# Mutational analysis of an antibody Fv against a YcfA family protein

The target was a YcfA family protein: MPKLPAIEGDEFVKFLQKIGFEIIRTKGSHVRLKSKDGKYTTVPVHKNKILPKGLLRKIIREDLQIELNEFLRLYSDFKKGKK

The starting Fv was: VH: QVQLVQSGAEVKKPGSSVKVSCKASGGTIGKSPVSWVRQAPGQGLEWMGWIDLLRGKINYAQKFQGRVIITADESSNTAYMELNSLKSEDTAVYYCAKSYSSIYLLSGLPYNFYIGIWGQGTMVTVSS VL: DIVLTQTPLSLPVSLGDQASISCRSSQSLLLSDGDNSLHWYLQKPGQSPKLLIYKGKYRASGVPDRFSGSGSGTDFTLKISRVEAEDLGVYFCSQVSSSGLITFGAGTKLELK

Backbone model:
């Protein structure tokens, strides 16, 4: 299986915004986002804390519904600033 | 990760109906379009239709319009395909298949997805 | 409906050969983002199909780099640089139209000589 990168919650929120999600609510440390096509996800944001890889896999599988290599490609482009 | 497990093989008489189930595990059935695709013995793949619970839409191939009913039940995490008025040429393996989204989150295109995960198939034999 | 025409329908090979499979679409599959709505599946003997290449050129997770997809618009090619025994089976191209209709090519059977 491809290796997932270590991603902090706040960086992951920025990535989701880049690919078309909007923040709709923040409750405590949890940021909830919605895409144009009606997908929802929730991201815990704690200072300097890496998202658990199990949670990241679940978000990709369940909330984004995208192929894993597609996620890795999109995230790599985001880190490089190519968009 | 996500697996689709289908109901067992069936033998049917002409004029009857069949209903095939497709249960998801490791993921939620209703989060992306689920297609039904059949394959007659020694033949290619034939798309029958899909259901998209997220958008509340169903789309059928014209050939099957009026004979096929595709449904899904989120509480049981199961999709269904019912084919009515069976004929011998309906003898085939029937697959359910769950889609991945394309990057239409950036483009906004409504049908930018592709089949990703396939069930194991269900043999339906129609004979007198 | 969009028609996908695969050639050849049967491709006999020896292990270690390069293999090349064509899929031609009756309409352009090029999307506004520069990717194509053309996907490749492999059905090994006795198994269900599996995703191999998506959007014309991207390998699905777990697919070896000896597989590559190329082409744009109406003409697409799947190449295997060095055929292995596990690559034998039937290859299908597929598309999803702007109205959500799905079609498949007739398939190309990759088999030993």
């Amino acid at each position: 299986m491809p290796k997932l990168p270590a991603i902090e919650g706040d960086e992951f929120v920025k990535f989701l915004q880049k690919i078309g999600f909007e923040i709709i609510r923040t409750k405590g440390s949890h940021v909830r986002l919605k895409s144009k096509d009606g997908k929802y996800t929730t991201v815990p944001v704690h200072k300097n804390k890496i998202l658990p890889k199990g949670l990241l896999r679940k978000i990709i599988r369940e909330d984004l519904q995208i192929e894993l290599n597609e996620f890795l490609r999109l995230y790599s482009d985001f880190k490089k600033g190519k968009k | 990760q996500v697996q689709l497990v289908q109901s067992g093989a069936e033998v049917k008489k002409p004029g009857s109906s069949v209903k095939v189930s497709c249960k998801a595990s490791g993921g939620t059935i209703g989060k992306s379009p689920v297609s039904w695709v059949r394959q007659a013995p020694g033949q290619g793949l034939e798309w029958m239709g899909w259901i998209d619970l997220l958008r509340g839409k169903i789309n059928y191939a014209q050939k099957f319009q009026g004979r096929v009913i595709i449904t899904a039940d989120e509480s049981s995490n199961t999709a269904y395909m019912e084919l009515n008025s069976l004929k011998s040429e309906d003898t085939a393996v029937y697959y359910c298949a769950k889609s991945y989204s394309s990057i239409y989150l950036l483009s906004g295109l409504p049908y930018n997805f592709y089949i990703g995960i396939w069930g194991q198939g269900t043999m339906v034999t129609v004979s007198s | 409906d969009i028609v996908l025409t695969q050639t050849p329908l049967s491709l006999p090979v020896s292990l270690g050969d390069q293999a090349s499979i064509s899929c031609r679409s009756s309409q352009s599959l090029l999307l506004s983002d520069g990717d194509n709505s053309l996907h490749w599946y492999l059905q090994k003997p006795g198994q269900s199909p599996k995703l191999l290449i998506y959007k014309g050129k991207y390998r699905a997770s777990g697919v070896p780099d000896r597989f590559s997809g190329s082409g744009s618009g109406t003409d697409f090619t799947l190449k295997i640089s060095r055929v292995e025994a596990e690559d034998l089976g039937v290859y299908f191209c597929s598309q999803v139209s702007s109205s959500g209709l799905i079609t498949f090519g007739a398939g190309t059977k990759l088999e030993l000589k």

All structures and binding effects reported here were predicted computationally, and none was measured.

## Heavy serine 32 to arginine

Heavy Ser32 (numbered sequentially along its chain, like all residues here) lay against target Gln65 and hydrogen-bonded to it. Compared with its parent, the starting design, the arginine variant was predicted to bind far more weakly. No reliable complex emerged, perhaps because the site could not accommodate a long, charged side chain.

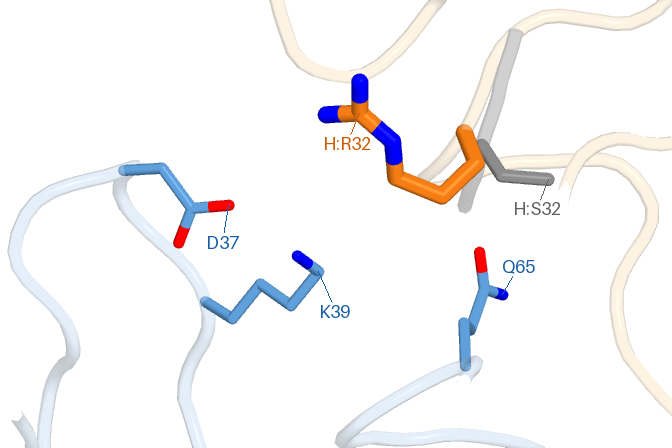
Heavy serine 32 (gray) to arginine (orange), with target Asp37, Lys39 and Gln65 (blue). Throughout, dashed lines are the polar contacts of just the one model drawn; the text counts only contacts that most of the models share.

## Heavy serine 101 to threonine and tyrosine 104 to phenylalanine; light valine 96 to isoleucine

Heavy Ser101 hydrogen-bonded to target Lys39 and paired backbones with Gln65; the other two residues made no steady contact. The mutations tightened the predicted grip, and this variant became the parent.

Heavy Thr101 kept those bonds and added others to the backbone of target Leu64 and Gln65, possibly because its methyl group oriented its hydroxyl. Heavy Phe104 met target Leu74, while light Ile96 remained unengaged. No single mutation could be credited.

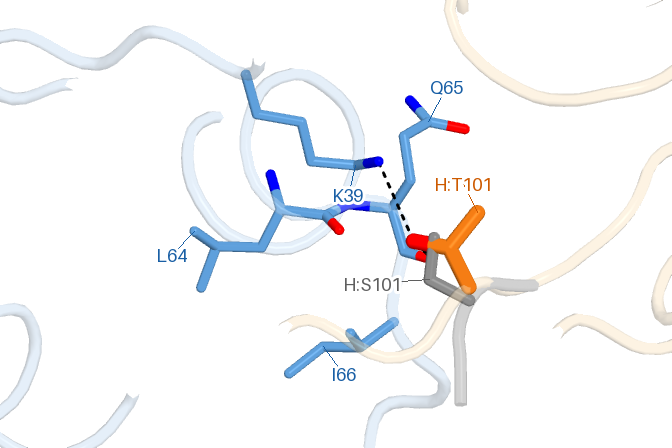
Heavy serine 101 to threonine, with target Lys39, Leu64, Gln65 and Ile66.

## Heavy leucine 54 to isoleucine; light tyrosine 58 to threonine and serine 61 to arginine

Heavy Leu54 touched target Gly38, light Tyr58 rested on target Arg73, and light Ser61 hydrogen-bonded to target Glu67 and Asn69. These mutations made predicted binding much weaker.

Heavy Ile54 kept its contact, but light Thr58 disengaged. Light Arg61 reached target Pro2 and retained only its backbone bond to Glu67, while heavy Thr28 and Ile103 also lost contacts. These losses probably acted together.

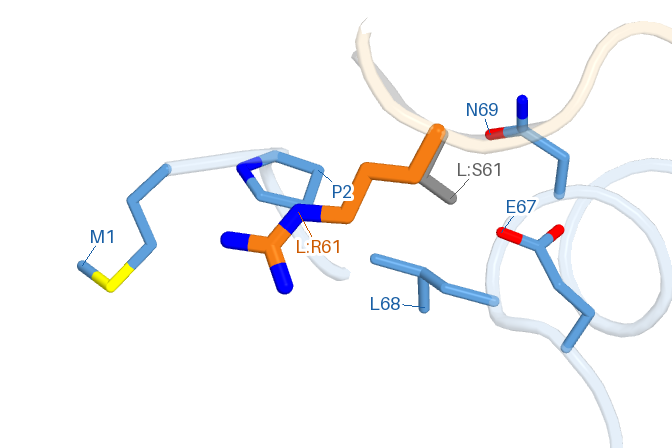
Light serine 61 to arginine, with target Pro2, Glu67 and Asn69.

## Heavy arginine 55 to asparagine and threonine 101 to glutamine; light serine 61 to histidine

In the parent, heavy Arg55 had no steady partner, heavy Thr101 bonded to target Lys39, Leu64 and Gln65, and light Ser61 to target Glu67 and Asn69. The effect on predicted binding was roughly neutral, and the parent was retained.

Heavy Asn55 grazed target Asp37. Heavy Gln101 and light His61 kept their backbone bonds but exchanged side-chain bonds for packing, against target Lys39 and Gln65 and target Pro2, respectively. That packing may have offset the losses.

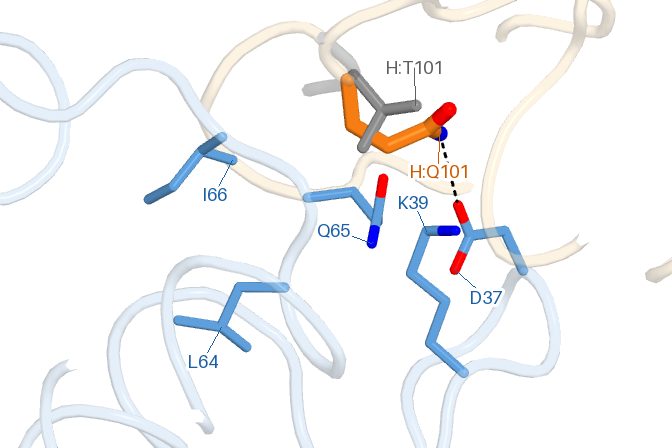
Heavy threonine 101 to glutamine, with target Lys39, Leu64 and Gln65.

## Heavy lysine 31 to threonine and tyrosine 100 to glutamate; light aspartate 35 to glutamine

Heavy Lys31 lay against target Gln65, heavy Tyr100 covered target Ile66 and Glu67, and light Asp35 brushed target Arg73. Relative to the parent, the variant was predicted to bind far more weakly. It could not be placed reliably. Exchanging an aromatic ring for a negative charge beside target Glu67 was one plausible cause.

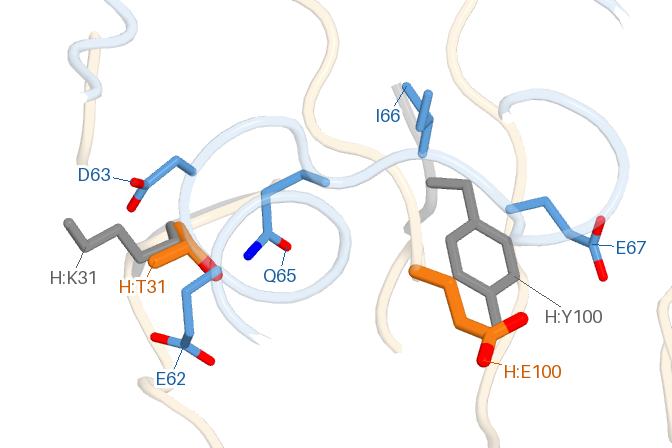
Heavy lysine 31 to threonine and tyrosine 100 to glutamate, overlaid on the parent's pose, with target Gln65, Ile66 and Glu67.

## Heavy threonine 28 to histidine; light alanine 60 to lysine

Heavy Thr28 bonded to target Glu62 through both backbone and side chain, whereas light Ala60 scarcely reached target Glu67 and Asn69. Altering the pair loosened the modelled grip greatly.

Heavy His28 merely touched target Glu62, light Lys60 leaned on target Glu67 without a salt bridge, and light Ser61 lost its bond to the target Asn69 backbone. Here, packing apparently compensated poorly for hydrogen bonds.

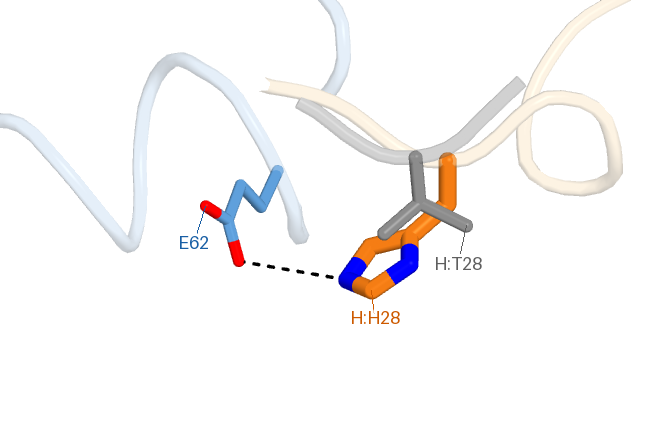
Heavy threonine 28 to histidine, with target Glu62.

## Heavy leucine 54 to glutamate; light lysine 55 to serine and serine 61 to glutamine

Heavy Leu54 touched target Gly38, light Lys55 formed a salt bridge with target Glu70, and light Ser61 bonded to target Glu67 and Asn69. The mutations made computed binding far weaker. No dependable arrangement was found; removal of the salt bridge may have contributed.

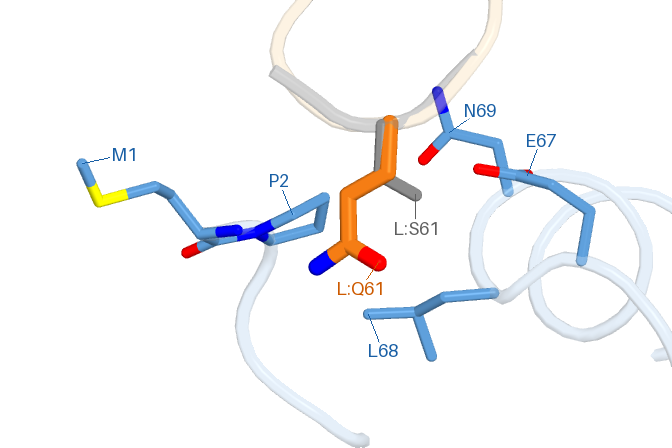
Light serine 61 to glutamine, overlaid on the parent's pose, with target Glu67 and Asn69.

## Light tyrosine 58 to lysine

Light Tyr58 rested against target Arg73. The predicted effect of lysine here was strongly detrimental.

Light Lys58 gained a salt bridge to target Glu70 but brought positive charge against Arg73, and heavy Ile103 lost contact with target Ile66. A neutral aromatic ring probably suited the arginine's flat guanidinium group better.

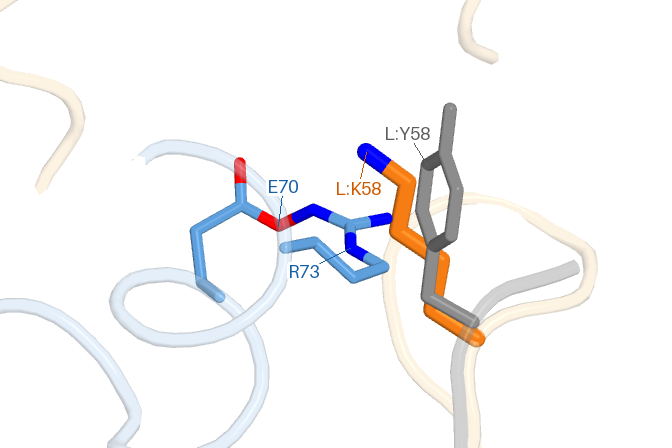
Light tyrosine 58 to lysine, with target Glu70 and Arg73.

## Heavy glycine 26 to aspartate and lysine 98 to arginine; light tyrosine 58 to aspartate

The heavy Gly26 backbone bonded to target Arg61, heavy Lys98 bonded to target Gln65, and light Tyr58 contacted target Arg73. Against the parent, this variant was expected to bind much more weakly.

Although both aspartates replaced residues facing target arginines, no trustworthy complex resulted. Losing glycine's backbone freedom or the tyrosine ring may have outweighed any attraction.

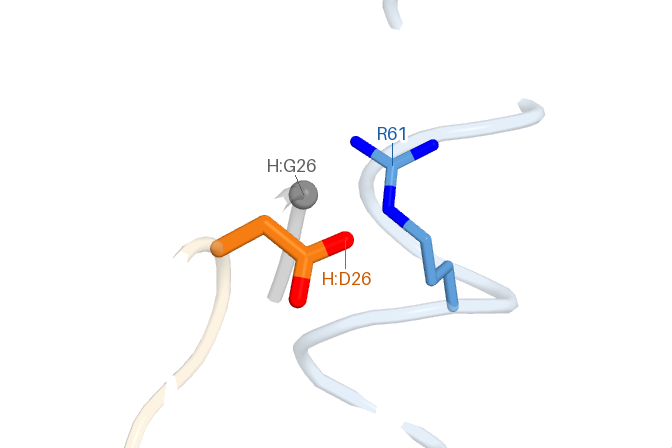
Heavy glycine 26 to aspartate, with target Arg61.

## Heavy lysine 31 to asparagine and tyrosine 100 to arginine; light arginine 59 to asparagine

Heavy Lys31 contacted target Gln65, heavy Tyr100 covered target Ile66 and Glu67, and the light Arg59 backbone bonded to target Asn69. With these mutations, the predicted grip loosened sharply.

Heavy Asn31 gained bonds to target Glu62, heavy Arg100 formed a salt bridge with target Glu67, and light Asn59 kept its backbone bond. However, heavy Thr101 and light Ser61 each lost a bond to the target backbone, suggesting that the gains came at the expense of the existing fit.

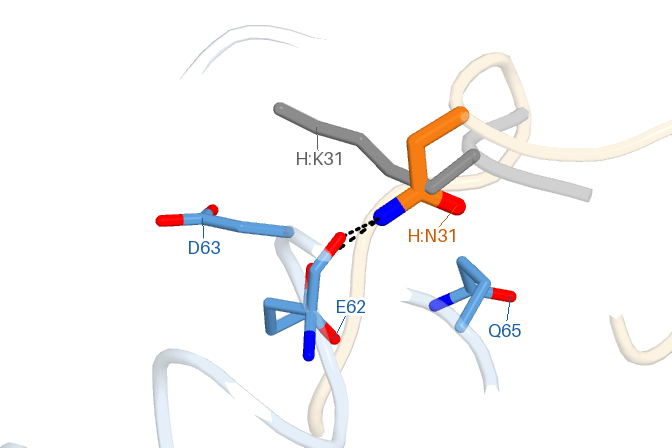
Heavy lysine 31 to asparagine, with target Glu62, Asp63 and Gln65.

## Heavy isoleucine 103 to tryptophan

Heavy Ile103 occupied a largely hydrophobic patch formed by target Ile19, Phe21, Lys39, Leu64 and Ile66. Tryptophan made predicted binding stronger and was carried forward. Heavy Trp103 had no persistent contact with the target, so the contacts did not explain the gain.

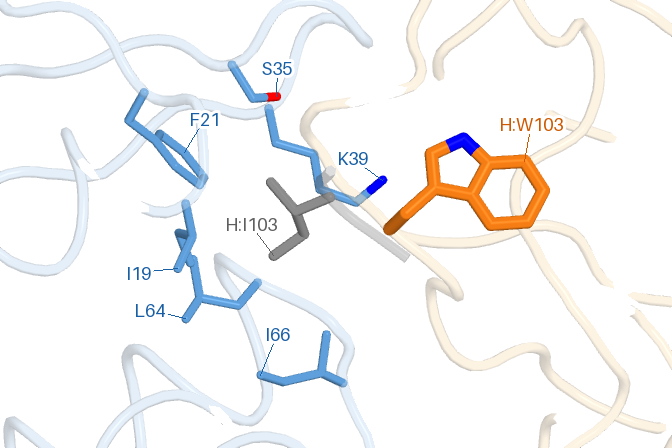
Heavy isoleucine 103 to tryptophan, with target Ile19, Phe21, Lys39, Leu64 and Ile66.

## Light lysine 55 to glycine

Light Lys55 paired with target Glu70 while lying near the like-charged Arg73. The effect of glycine on computed binding was severely detrimental, and the Fv could not be positioned with confidence. The salt bridge probably outweighed the repulsion, consistent with the earlier serine-containing variant, although glycine may also have loosened the loop.

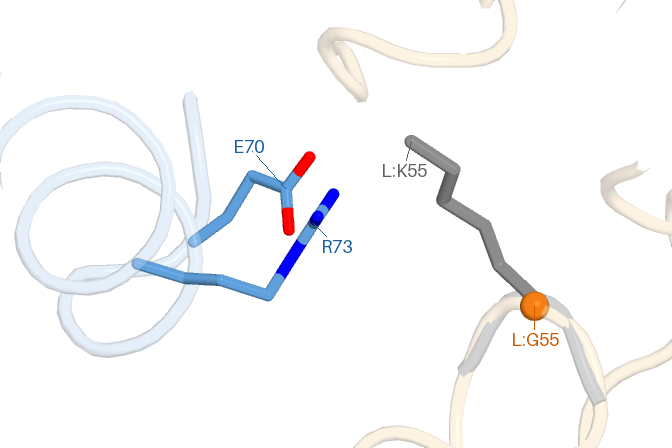
Light lysine 55 to glycine, overlaid on the parent's pose, with target Glu70 and Arg73.

## Heavy serine 102 to alanine and leucine 105 to valine

Heavy Ser102 grazed target Glu70, and heavy Leu105 contacted target Ile19 and Gly20. The variant was predicted to bind more tightly than the parent, which it replaced.

Heavy Ala102 still grazed target Glu70, while heavy Val105 touched only target Ile19. No new contact explained the improvement; the smaller side chains may have helped the loop settle.

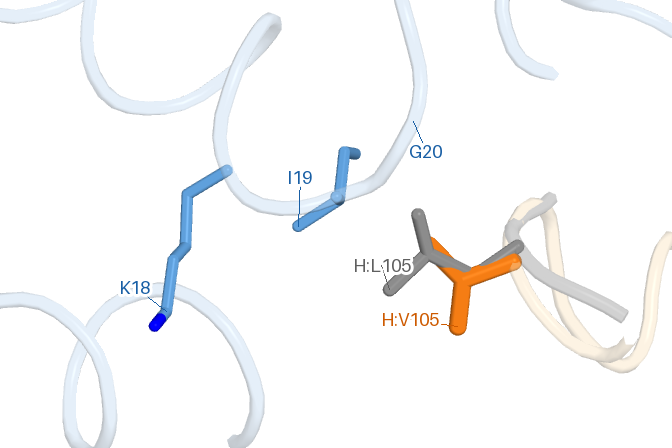
Heavy leucine 105 to valine, with target Lys18, Ile19 and Gly20.

## Heavy lysine 31 to leucine and valine 105 to lysine; light alanine 60 to tyrosine

Heavy Lys31 now formed a salt bridge with target Asp63 besides touching Gln65. Heavy Val105 contacted target Ile19, and light Ala60 skimmed target Glu67 and Asn69. The mutations greatly loosened the predicted grip.

Heavy Leu31 lay against target Glu62 and Gln65, heavy Lys105 bonded to the target Lys83 backbone, and light Tyr60 met target Glu67. Loss of the salt bridge, and of bonds from heavy Thr101 to the target backbone, probably contributed.

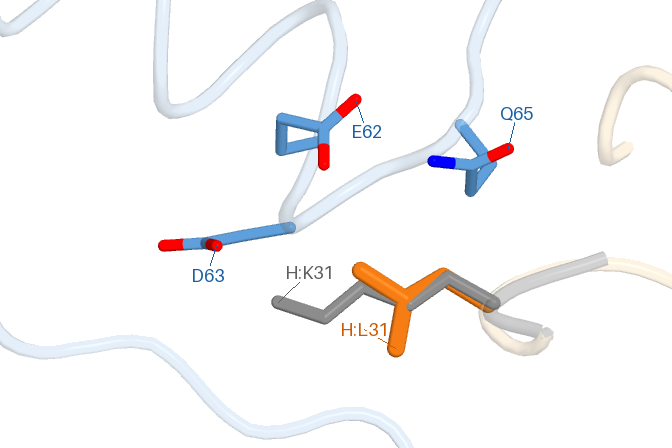
Heavy lysine 31 to leucine, with target Glu62, Asp63 and Gln65.

## Heavy leucine 54 to glutamine and asparagine 112 to histidine

In this parent, heavy Leu54 leaned on target Lys39 and heavy Asn112 bonded to target Asp37. The mutations made predicted binding weaker.

Heavy Gln54 only brushed target Lys39 and Gln65, and heavy His112 disengaged. Light Asp35 and Tyr58 also lost their respective salt bridge and hydrogen bond to target Arg73, suggesting a wider shift in fit.

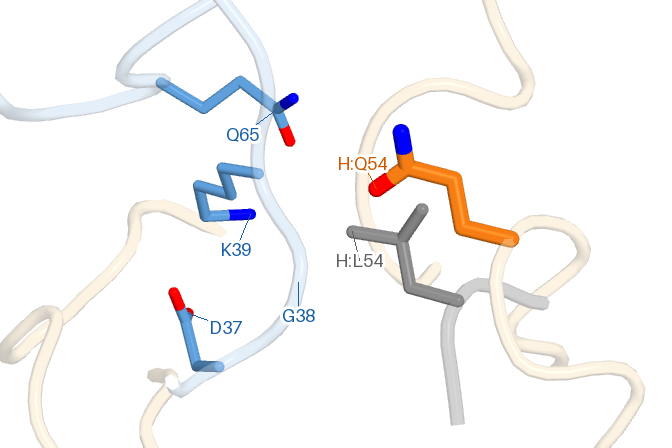
Heavy leucine 54 to glutamine, with target Asp37, Lys39 and Gln65.

## The final design and the target's preferences

The best design combined heavy serine 101 to threonine, serine 102 to alanine, isoleucine 103 to tryptophan, tyrosine 104 to phenylalanine and leucine 105 to valine with light valine 96 to isoleucine. It was predicted to bind far better than the starting Fv, with a confidently modelled interface.

Its sequence was: VH: QVQLVQSGAEVKKPGSSVKVSCKASGGTIGKSPVSWVRQAPGQGLEWMGWIDLLRGKINYAQKFQGRVIITADESSNTAYMELNSLKSEDTAVYYCAKSYTAWFVLSGLPYNFYIGIWGQGTMVTVSS VL: DIVLTQTPLSLPVSLGDQASISCRSSQSLLLSDGDNSLHWYLQKPGQSPKLLIYKGKYRASGVPDRFSGSGSGTDFTLKISRVEAEDLGVYFCSQISSSGLITFGAGTKLELK

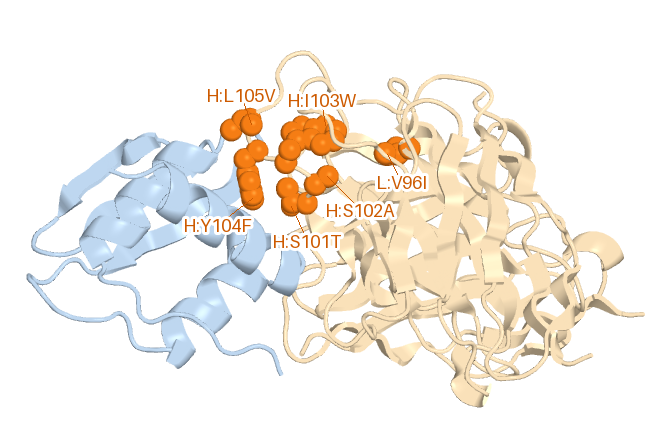
The final complex, with the target pale blue, the binder pale orange and the mutated side chains as orange spheres.

On the heavy chain, the predictions favored compact hydrogen-bonding residues along target Glu62 to Gln65, namely Thr28, Ser32 and Thr101. Heavy Lys31 and Lys98 supported them at target Asp63 and Gln65. Hydrophobic packing came from heavy Tyr100, Val105 and Phe104, the last of which ultimately covered target Ile19, Phe21, Leu64 and Ile66. Tryptophan was preferred at heavy position 103 despite lacking a steady contact.

On the light chain, they favored a positive Lys55 beside target Glu70 and an aromatic Tyr58 against target Arg73, while light Tyr54, Arg59 and Ser61 hydrogen-bonded along target Glu67 to Glu70. Single mutations argued against arginine at heavy position 32, glycine at light position 55 and lysine at light position 58. More generally, the predictions disfavored trading aromatic packing for a new salt bridge.